How can a helical binder grip a surface made of strand edges and loops? Here the nonpolar side chains need cover, the exposed backbone needs hydrogen-bond partners, and charges of both signs lie nearby. The target is a Nudix hydrolase domain-containing protein from Frankiaceae.

Target sequence: MRTPPLRKAARAVVLDPDQRVLLLHYDENDGFWASPGGGLEPGEDYPTAVLRELREELGAEKVDLSAQIAERSTHHPVGGLTVRQVEKYFLSRIAPGDIDPDRATQTDNIRSHRWWTLENLRTTRETVYPHGLSELVTWVLAEGPPEKPMILR

Starting binder, a 91-residue minibinder: MAEILALIALQLSDAEDELNLSPADRRELNRLQARVRELQANEEEATFDQMIDILRDLKAILESNGATEMTDRVESMIEQIEEKKEEEEAQ

This is the structural model for those sequences.
Amino acid sequence: MRTPPLRKAARAVVLDPDQRVLLLHYDENDGFWASPGGGLEPGEDYPTAVLRELREELGAEKVDLSAQIAERSTHHPVGGLTVRQVEKYFLSRIAPGDIDPDRATQTDNIRSHRWWTLENLRTTRETVYPHGLSELVTWVLAEGPPEKPMILR
Amino acid sequence: MAEILALIALQLSDAEDELNLSPADRRELNRLQARVRELQANEEEATFDQMIDILRDLKAILESNGATEMTDRVESMIEQIEEKKEEEEAQ
Repeated sequence: MRTPPLRKAARAVVLDPDQRVLLLHYDENDGFWASPGGGLEPGEDYPTAVLRELREELGAEKVDLSAQIAERSTHHPVGGLTVRQVEKYFLSRIAPGDIDPDRATQTDNIRSHRWWTLENLRTTRETVYPHGLSELVTWVLAEGPPEKPMILR
Repeated sequence: MAEILALIALQLSDAEDELNLSPADRRELNRLQARVRELQANEEEATFDQMIDILRDLKAILESNGATEMTDRVESMIEQIEEKKEEEEAQ
């Protein structure tokens, strides 16, 4: 077995006007924080998937979606099968007032959301995905979106 | 079962989007997609053999269209499902 099946996921690096990062708290694996997003549906492209996930998970509809800034590839179990999961991360800007958890329609396993400062992300002992998120955001704010997406671990 | 069926649906969708299929191959792909939807609607009765059969039919389409990388991915799925089937039968 050389080429595992591919599963595509779209994630958003969500910034507010104060450059805080929105993360969702998931109830799985002893709890963790992760960028909003999820797997692509059949026939869906990545930008469409990001916008759909932001609407479903956060009730967000006024989204300033920008370029893909990062990508992460891991081996991941799905239904007991090993797949290669490729996650593409898109820069997104949303004001806190445009988030409405009461309008969210896909809240399974999501406990809460939080706007994290970069300092909090850098110093937290809580589990946060993707790894290297604070460094990625710091770089993007200083240099703008990269010409090629950064490869995350 | 539901997660594996969703993965199969994704493979069929990728084949549809990425290949210029003949009318005959497109009809066969659509039949496989319909078969997956039938299994999803009654996933408690879906079997590994049914999933493997769908993937083998997809593999034949991919091979005839020269889609080597997609063929390897589907073969990997077949192998893993066969292993899972054998493990569950041994329990």

The site includes target loops at Arg2–Pro5, Leu40–Gly43 and Gly79–Gly80, and strand residues Leu6–Lys8, Val78 and Leu81–Val83. All structures and binding effects here are computed, reflecting how a predictive model judges the interface, and none is measured. Each variant mutates the binder and is compared with the reference, the best design so far.

## Variant 1

Problem: In the binder's helix 4, Gln80 lies against target Leu81 and Thr82 and hydrogen-bonds to the Thr82 backbone, while Lys84 grazes target Gly79–Leu81. What does Gln80→Leu/Lys84→Leu do?

Solution: Computed binding goes down sharply, and no reliable pose emerges. Leucine's side chain cannot hydrogen-bond, so losing the link to Thr82 is a plausible cause, though this pair cannot separate the two mutations.

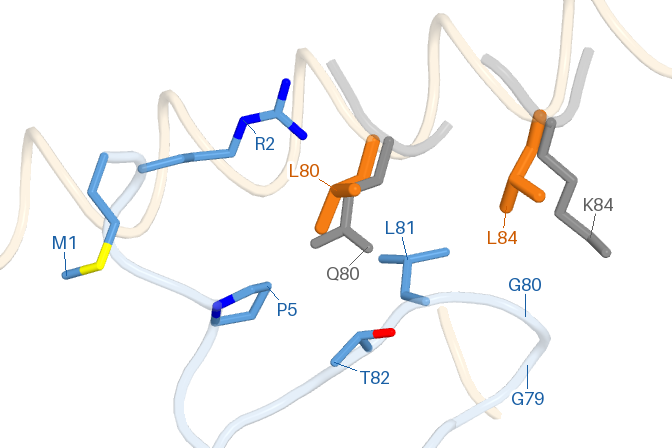
Gln80→Leu/Lys84→Leu near target Gly79–Thr82, with old side chains in gray, new ones in orange and target residues in blue. Only one of the repeated predictions is pictured each time, with dashes for its possible hydrogen bonds; the description keeps to bonds found in a majority of the models.

## Variant 2

Problem: Ala34 in helix 2 has no regular target partner, whereas Arg73 in helix 4 stretches along target Thr3–Leu6. How does Ala34→Arg/Arg73→Asn fare?

Solution: It scores below the reference. Arg34 finds no partner and Asn73 touches only Pro5, suggesting that asparagine is too short to cover this segment.

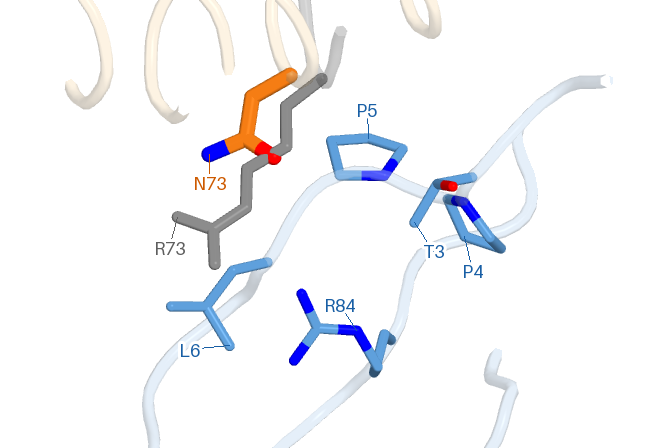
Arg73→Asn beside target Thr3–Leu6.

## Variant 3

Problem: Met70 in helix 4 makes no lasting target contact, and Arg73 still covers target Thr3–Leu6. What follows from Met70→Arg/Arg73→Gln?

Solution: The pair is predicted to be advantageous and becomes the reference. Gln73 rests on Pro5 and hydrogen-bonds to the Leu6 backbone, while Arg70 stays unengaged. Glutamine, one carbon longer than asparagine, probably has the reach for that bond, which may offset a lost salt bridge between binder Asp14 and target Lys8.

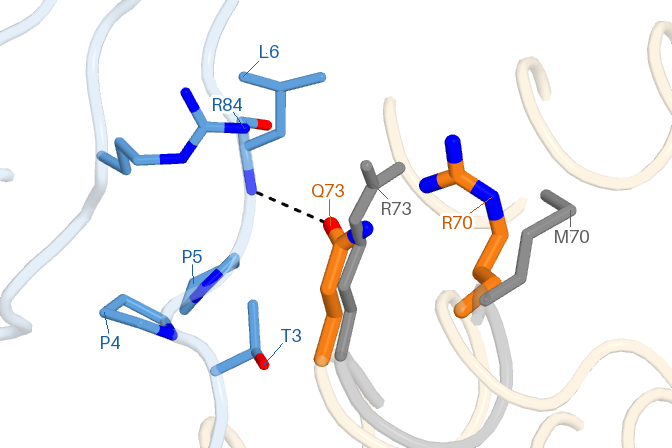
Met70→Arg/Arg73→Gln with target Thr3–Leu6.

## Variant 4

Problem: Gln11 in helix 1 only brushes target Pro5, and Glu75 in helix 4 leans on target Arg2. Does Gln11→His/Glu75→Gln change the picture?

Solution: This variant outperforms the reference in silico and replaces it. His11 packs against Pro5 and Leu6 and hydrogen-bonds to the Leu6 backbone, while Gln75 stays on Arg2. A ring offering both flat surface and polar nitrogens seems well suited here. Binder Asp14 and Glu18 also form salt bridges with target Lys8, although Arg70 now sits near that like charge.

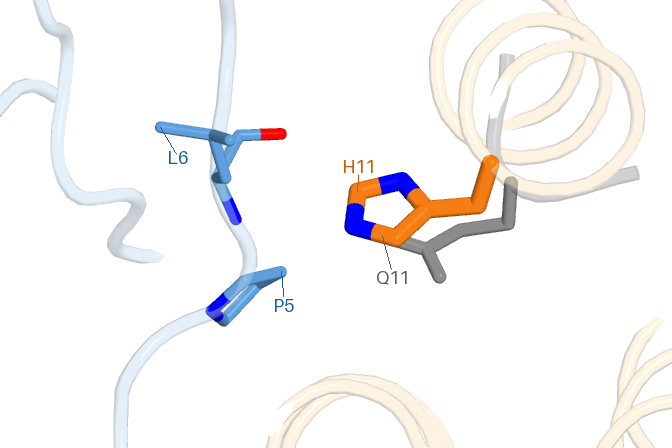
Gln11→His beside target Pro5 and Leu6.

## Variant 5

Problem: In helix 1, Glu3 contacts target Val78 and Gly79, bonding to the Gly79 backbone. Ser13 touches target Pro42 and bonds to the Gly43 backbone. What is expected of Glu3→Asp/Ser13→Asp?

Solution: The variant is predicted to bind far more weakly. The shorter Asp3 loses its hydrogen bond, and binder Glu18 parts from target Lys8. Asp13 keeps serine's contacts, but its charge may be unwelcome near target Glu41. Either mutation could be responsible.

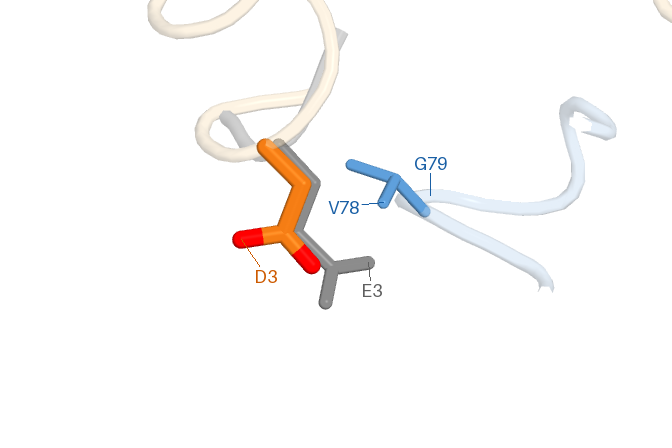
Glu3→Asp next to target Val78 and Gly79.

## Variant 6

Problem: In helix 4, Arg70 lies near the positive target Lys8, and Asp72 forms a salt bridge with target Arg2. Where does Arg70→Tyr/Asp72→Lys lead?

Solution: Computed binding goes down. Tyr70 has no stable contact, and Lys72 touches Thr3 instead of pairing with Arg2, which binder Gln75 also leaves. Reversing the charge beside Arg2 probably costs more than any relief near Lys8 provides.

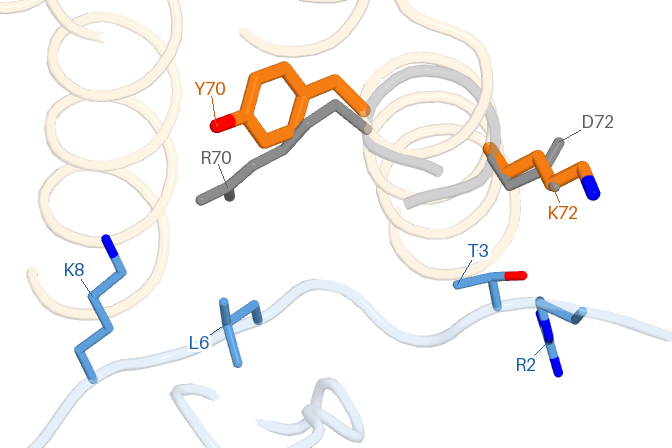
Arg70→Tyr/Asp72→Lys with target Arg2, Thr3, Leu6 and Lys8.

## Variant 7

Problem: Leu10 in helix 1 rests on target Glu41 and Pro42, beside His11 on target Pro5 and Leu6. How does Leu10→Gln/His11→Ser compare?

Solution: It scores far below the reference. Gln10 merely skims the target, Ser11 loses contact, and binder Gln73 drops its bond to Leu6. Stripping both nonpolar surface and backbone bonds likely loosens the interface.

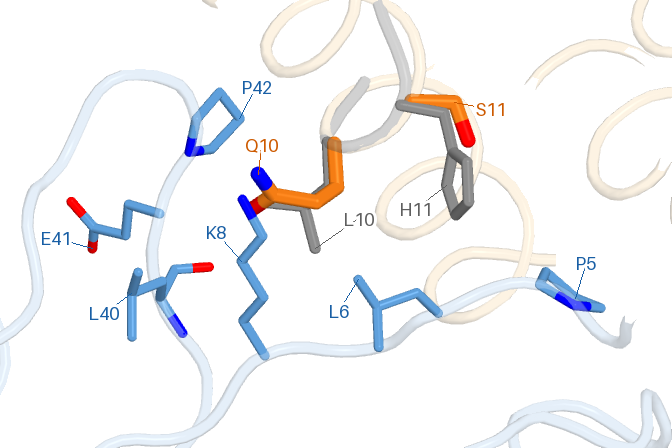
Leu10→Gln/His11→Ser near target Pro5, Leu6, Lys8 and Leu40–Pro42.

## Variant 8

Problem: Ser13 and Gln80 hydrogen-bond to the target backbone at Gly43 and Thr82, respectively. What happens with Ser13→Tyr/Gln80→Arg?

Solution: The pair is predicted to be severely damaging, leaving no dependable binding geometry. Both replacements are larger and may not fit where their predecessors meet the backbone, but without a pose this remains conjecture.

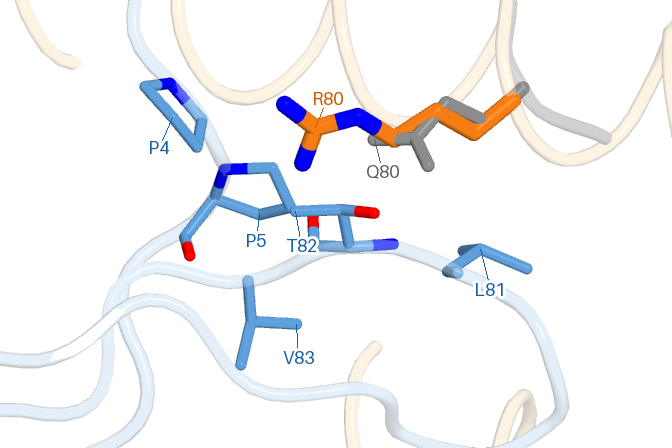
Gln80→Arg, laid onto the earlier design's pose, near target Pro4, Pro5 and Leu81–Val83.

## Variant 9

Problem: His11 and Gln73 both touch target Pro5 and bond to the Leu6 backbone. What is the effect of His11→Met/Gln73→Asn?

Solution: The variant underperforms by a wide margin in silico. Met11 hardly reaches Pro5, and Asn73, though still on Pro5, bonds to the Pro4 backbone instead. Both bonds to Leu6 disappear, which supports the idea that this residue is an anchor.

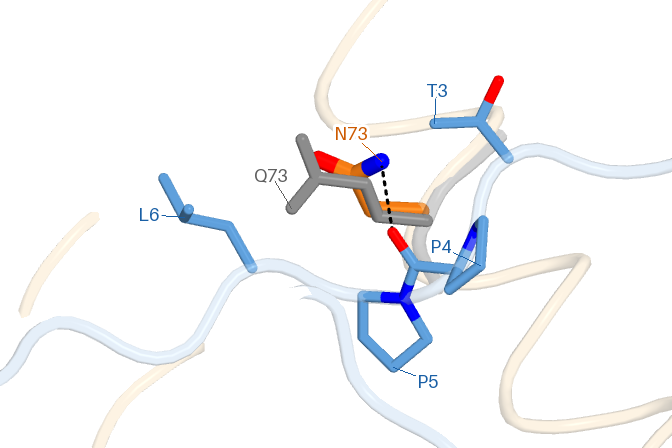
Gln73→Asn beside target Thr3–Leu6.

## Variant 10

Problem: Arg70 sits near target Lys8, while Gln73 contacts target Thr3 and Pro5 and bonds to Leu6. What does Arg70→Gln/Gln73→Glu bring?

Solution: It is predicted to be tolerated, scoring about level, and the reference stays. Glu73 preserves all of glutamine's contacts, so reach seems to matter more than charge there. Gln70 removes the like-charge pairing with no evident benefit.

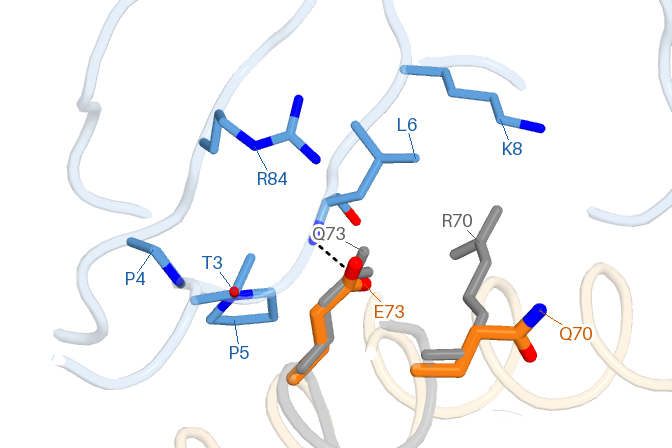
Arg70→Gln/Gln73→Glu with target Thr3–Leu6 and Lys8.

## Variant 11

Problem: Leu10 lies against target Glu41 and Pro42, and Gln40 in the binder's helix 2 has no consistent partner. How does Leu10→Val/Gln40→Arg turn out?

Solution: This variant is predicted to bind more tightly and becomes the reference. Val10 keeps the nonpolar packing, and Arg40 adds a salt bridge to Glu41. That bridge is a likely contributor, though neither mutation is tested alone. The gain comes despite binder Glu18 losing target Lys8 and His11 no longer packing on Leu6.

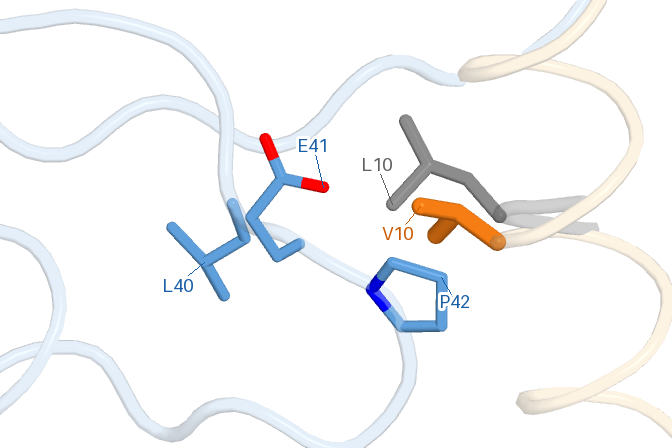
Leu10→Val beside target Leu40–Pro42.

## Variant 12

Problem: Asp53 and Leu58 in helix 3 make no sustained contact with the target. Does Asp53→Glu/Leu58→Phe matter?

Solution: Computed binding is essentially unchanged, so the reference is kept. Neither new side chain engages the target, which probably explains the indifference.

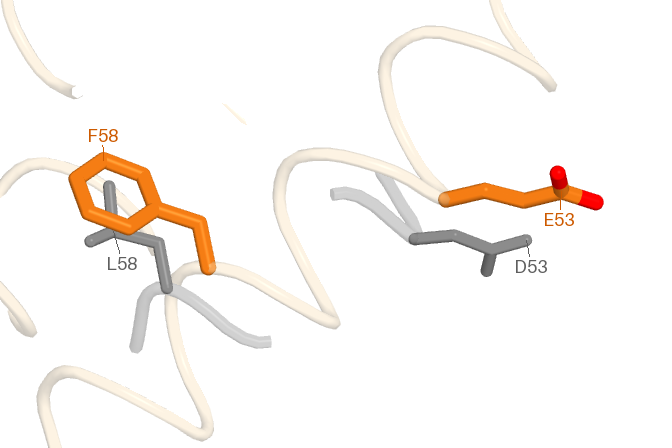
Asp53→Glu/Leu58→Phe, with no target residue close enough to be drawn.

## Variant 13

Problem: Glu38 in helix 2 has no regular partner, and Lys84 grazes target Gly79–Leu81. What comes of Glu38→Arg/Lys84→Leu?

Solution: It scores on a par with the reference and is not adopted. Arg38 stays free, Leu84 settles on Gly80, and binder Met77 gains contact with target Leu81. Since Leu84 is tolerated here, suspicion for variant 1 falls on Gln80→Leu, although the background differs.

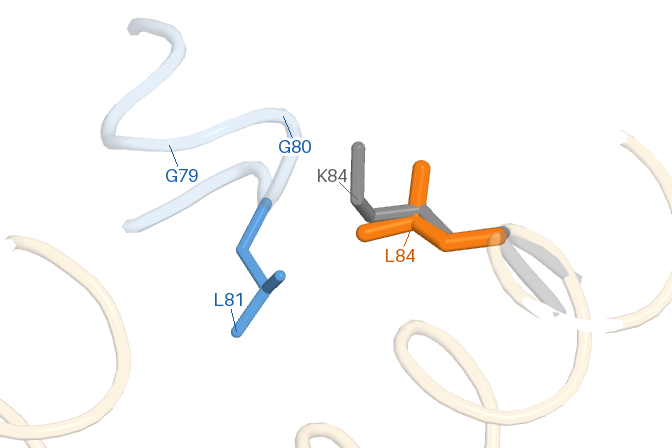
Lys84→Leu near target Gly79–Leu81.

## Variant 14

Problem: Asp17 in helix 1 lacks a lasting target contact, and Lys84 again just skims target Gly79–Leu81. How does Asp17→Lys/Lys84→Leu perform?

Solution: Predicted binding holds steady, and the reference stands. Lys17 finds no partner, while Leu84 again meets Gly80 and Met77 reaches Leu81. This extra packing apparently adds little.

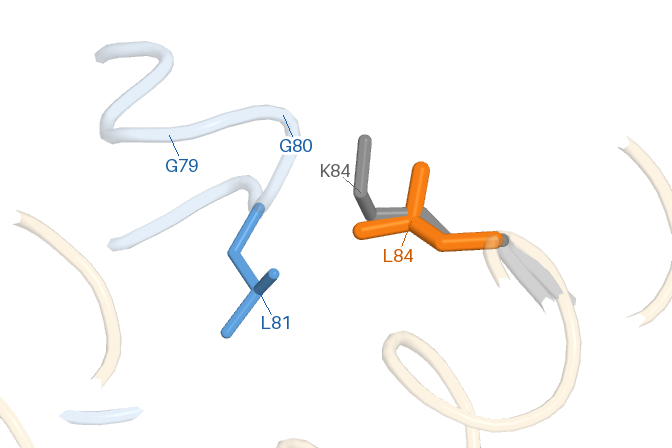
Lys84→Leu alongside target Gly79, Gly80 and Leu81.

## Variant 15

Problem: Neither Gln50 in helix 3 nor Glu89 in helix 4 touches the target consistently. What does Gln50→Glu/Glu89→Asp do?

Solution: The pair is predicted to be neutral and is not carried forward. Both residues remain out of contact, as mild changes away from an interface often do.

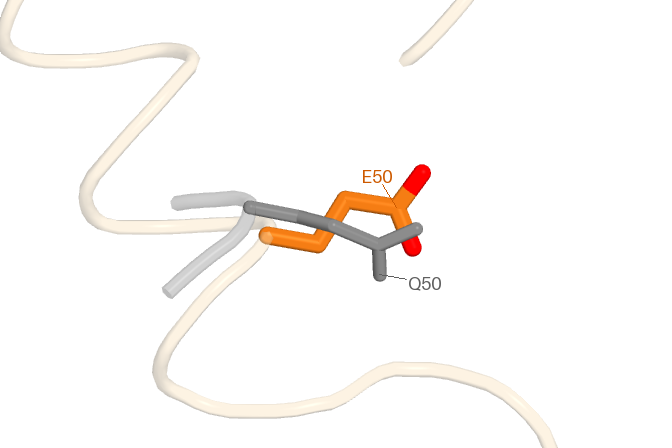
Gln50→Glu, with no target residue near enough to be drawn.

## What the target asks of a binder

The best design is variant 11, carrying Leu10→Val/Gln11→His/Gln40→Arg/Met70→Arg/Arg73→Gln/Glu75→Gln. It scores far above the start, with a confidently predicted interface.

Final sequence: MAEILALIAVHLSDAEDELNLSPADRRELNRLQARVRELRANEEEATFDQMIDILRDLKAILESNGATERTDQVQSMIEQIEEKKEEEEAQ

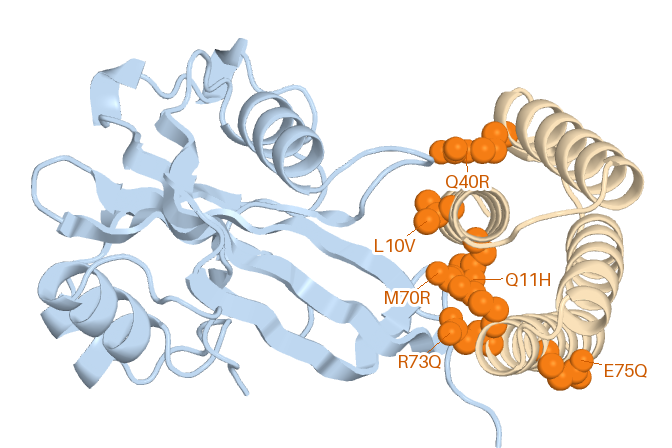
The whole final complex, with the target in pale blue, the binder in pale orange and side chains that differ from the start as orange spheres.

The predictions favor side chains that reach the target's exposed backbone, mainly from helices 1 and 4. Binder His11 and Gln73 bond to target Leu6, with glutamate also tolerated at 73. Gln80 bonds to target Thr82, and the small Ser13 to target Gly43.

Nonpolar packing surrounds these bonds. Binder Leu7 and Met77 cover target Pro5, valine or leucine at 10 covers Pro42, and Ile4 and Ile81 cover Leu81. Binder Glu3 lies on target Val78 and Gly79, though its earlier hydrogen bond is absent from the final model. Opposite charges complete the interface, with binder Asp14 pairing with target Lys8, Arg40 with Glu41, and Glu79 with Arg2.

Because mutations come in pairs, individual blame is inferred. With that caution, the predictions argue against replacing Gln80 or His11, shortening residue 73 to asparagine or residue 3 to aspartate, and putting glutamine at 10, bulk or negative charge at 13, or lysine at 72 near target Arg2. The changes tried in helix 3 and the extra nonpolar surface at 84 bring no computed gain.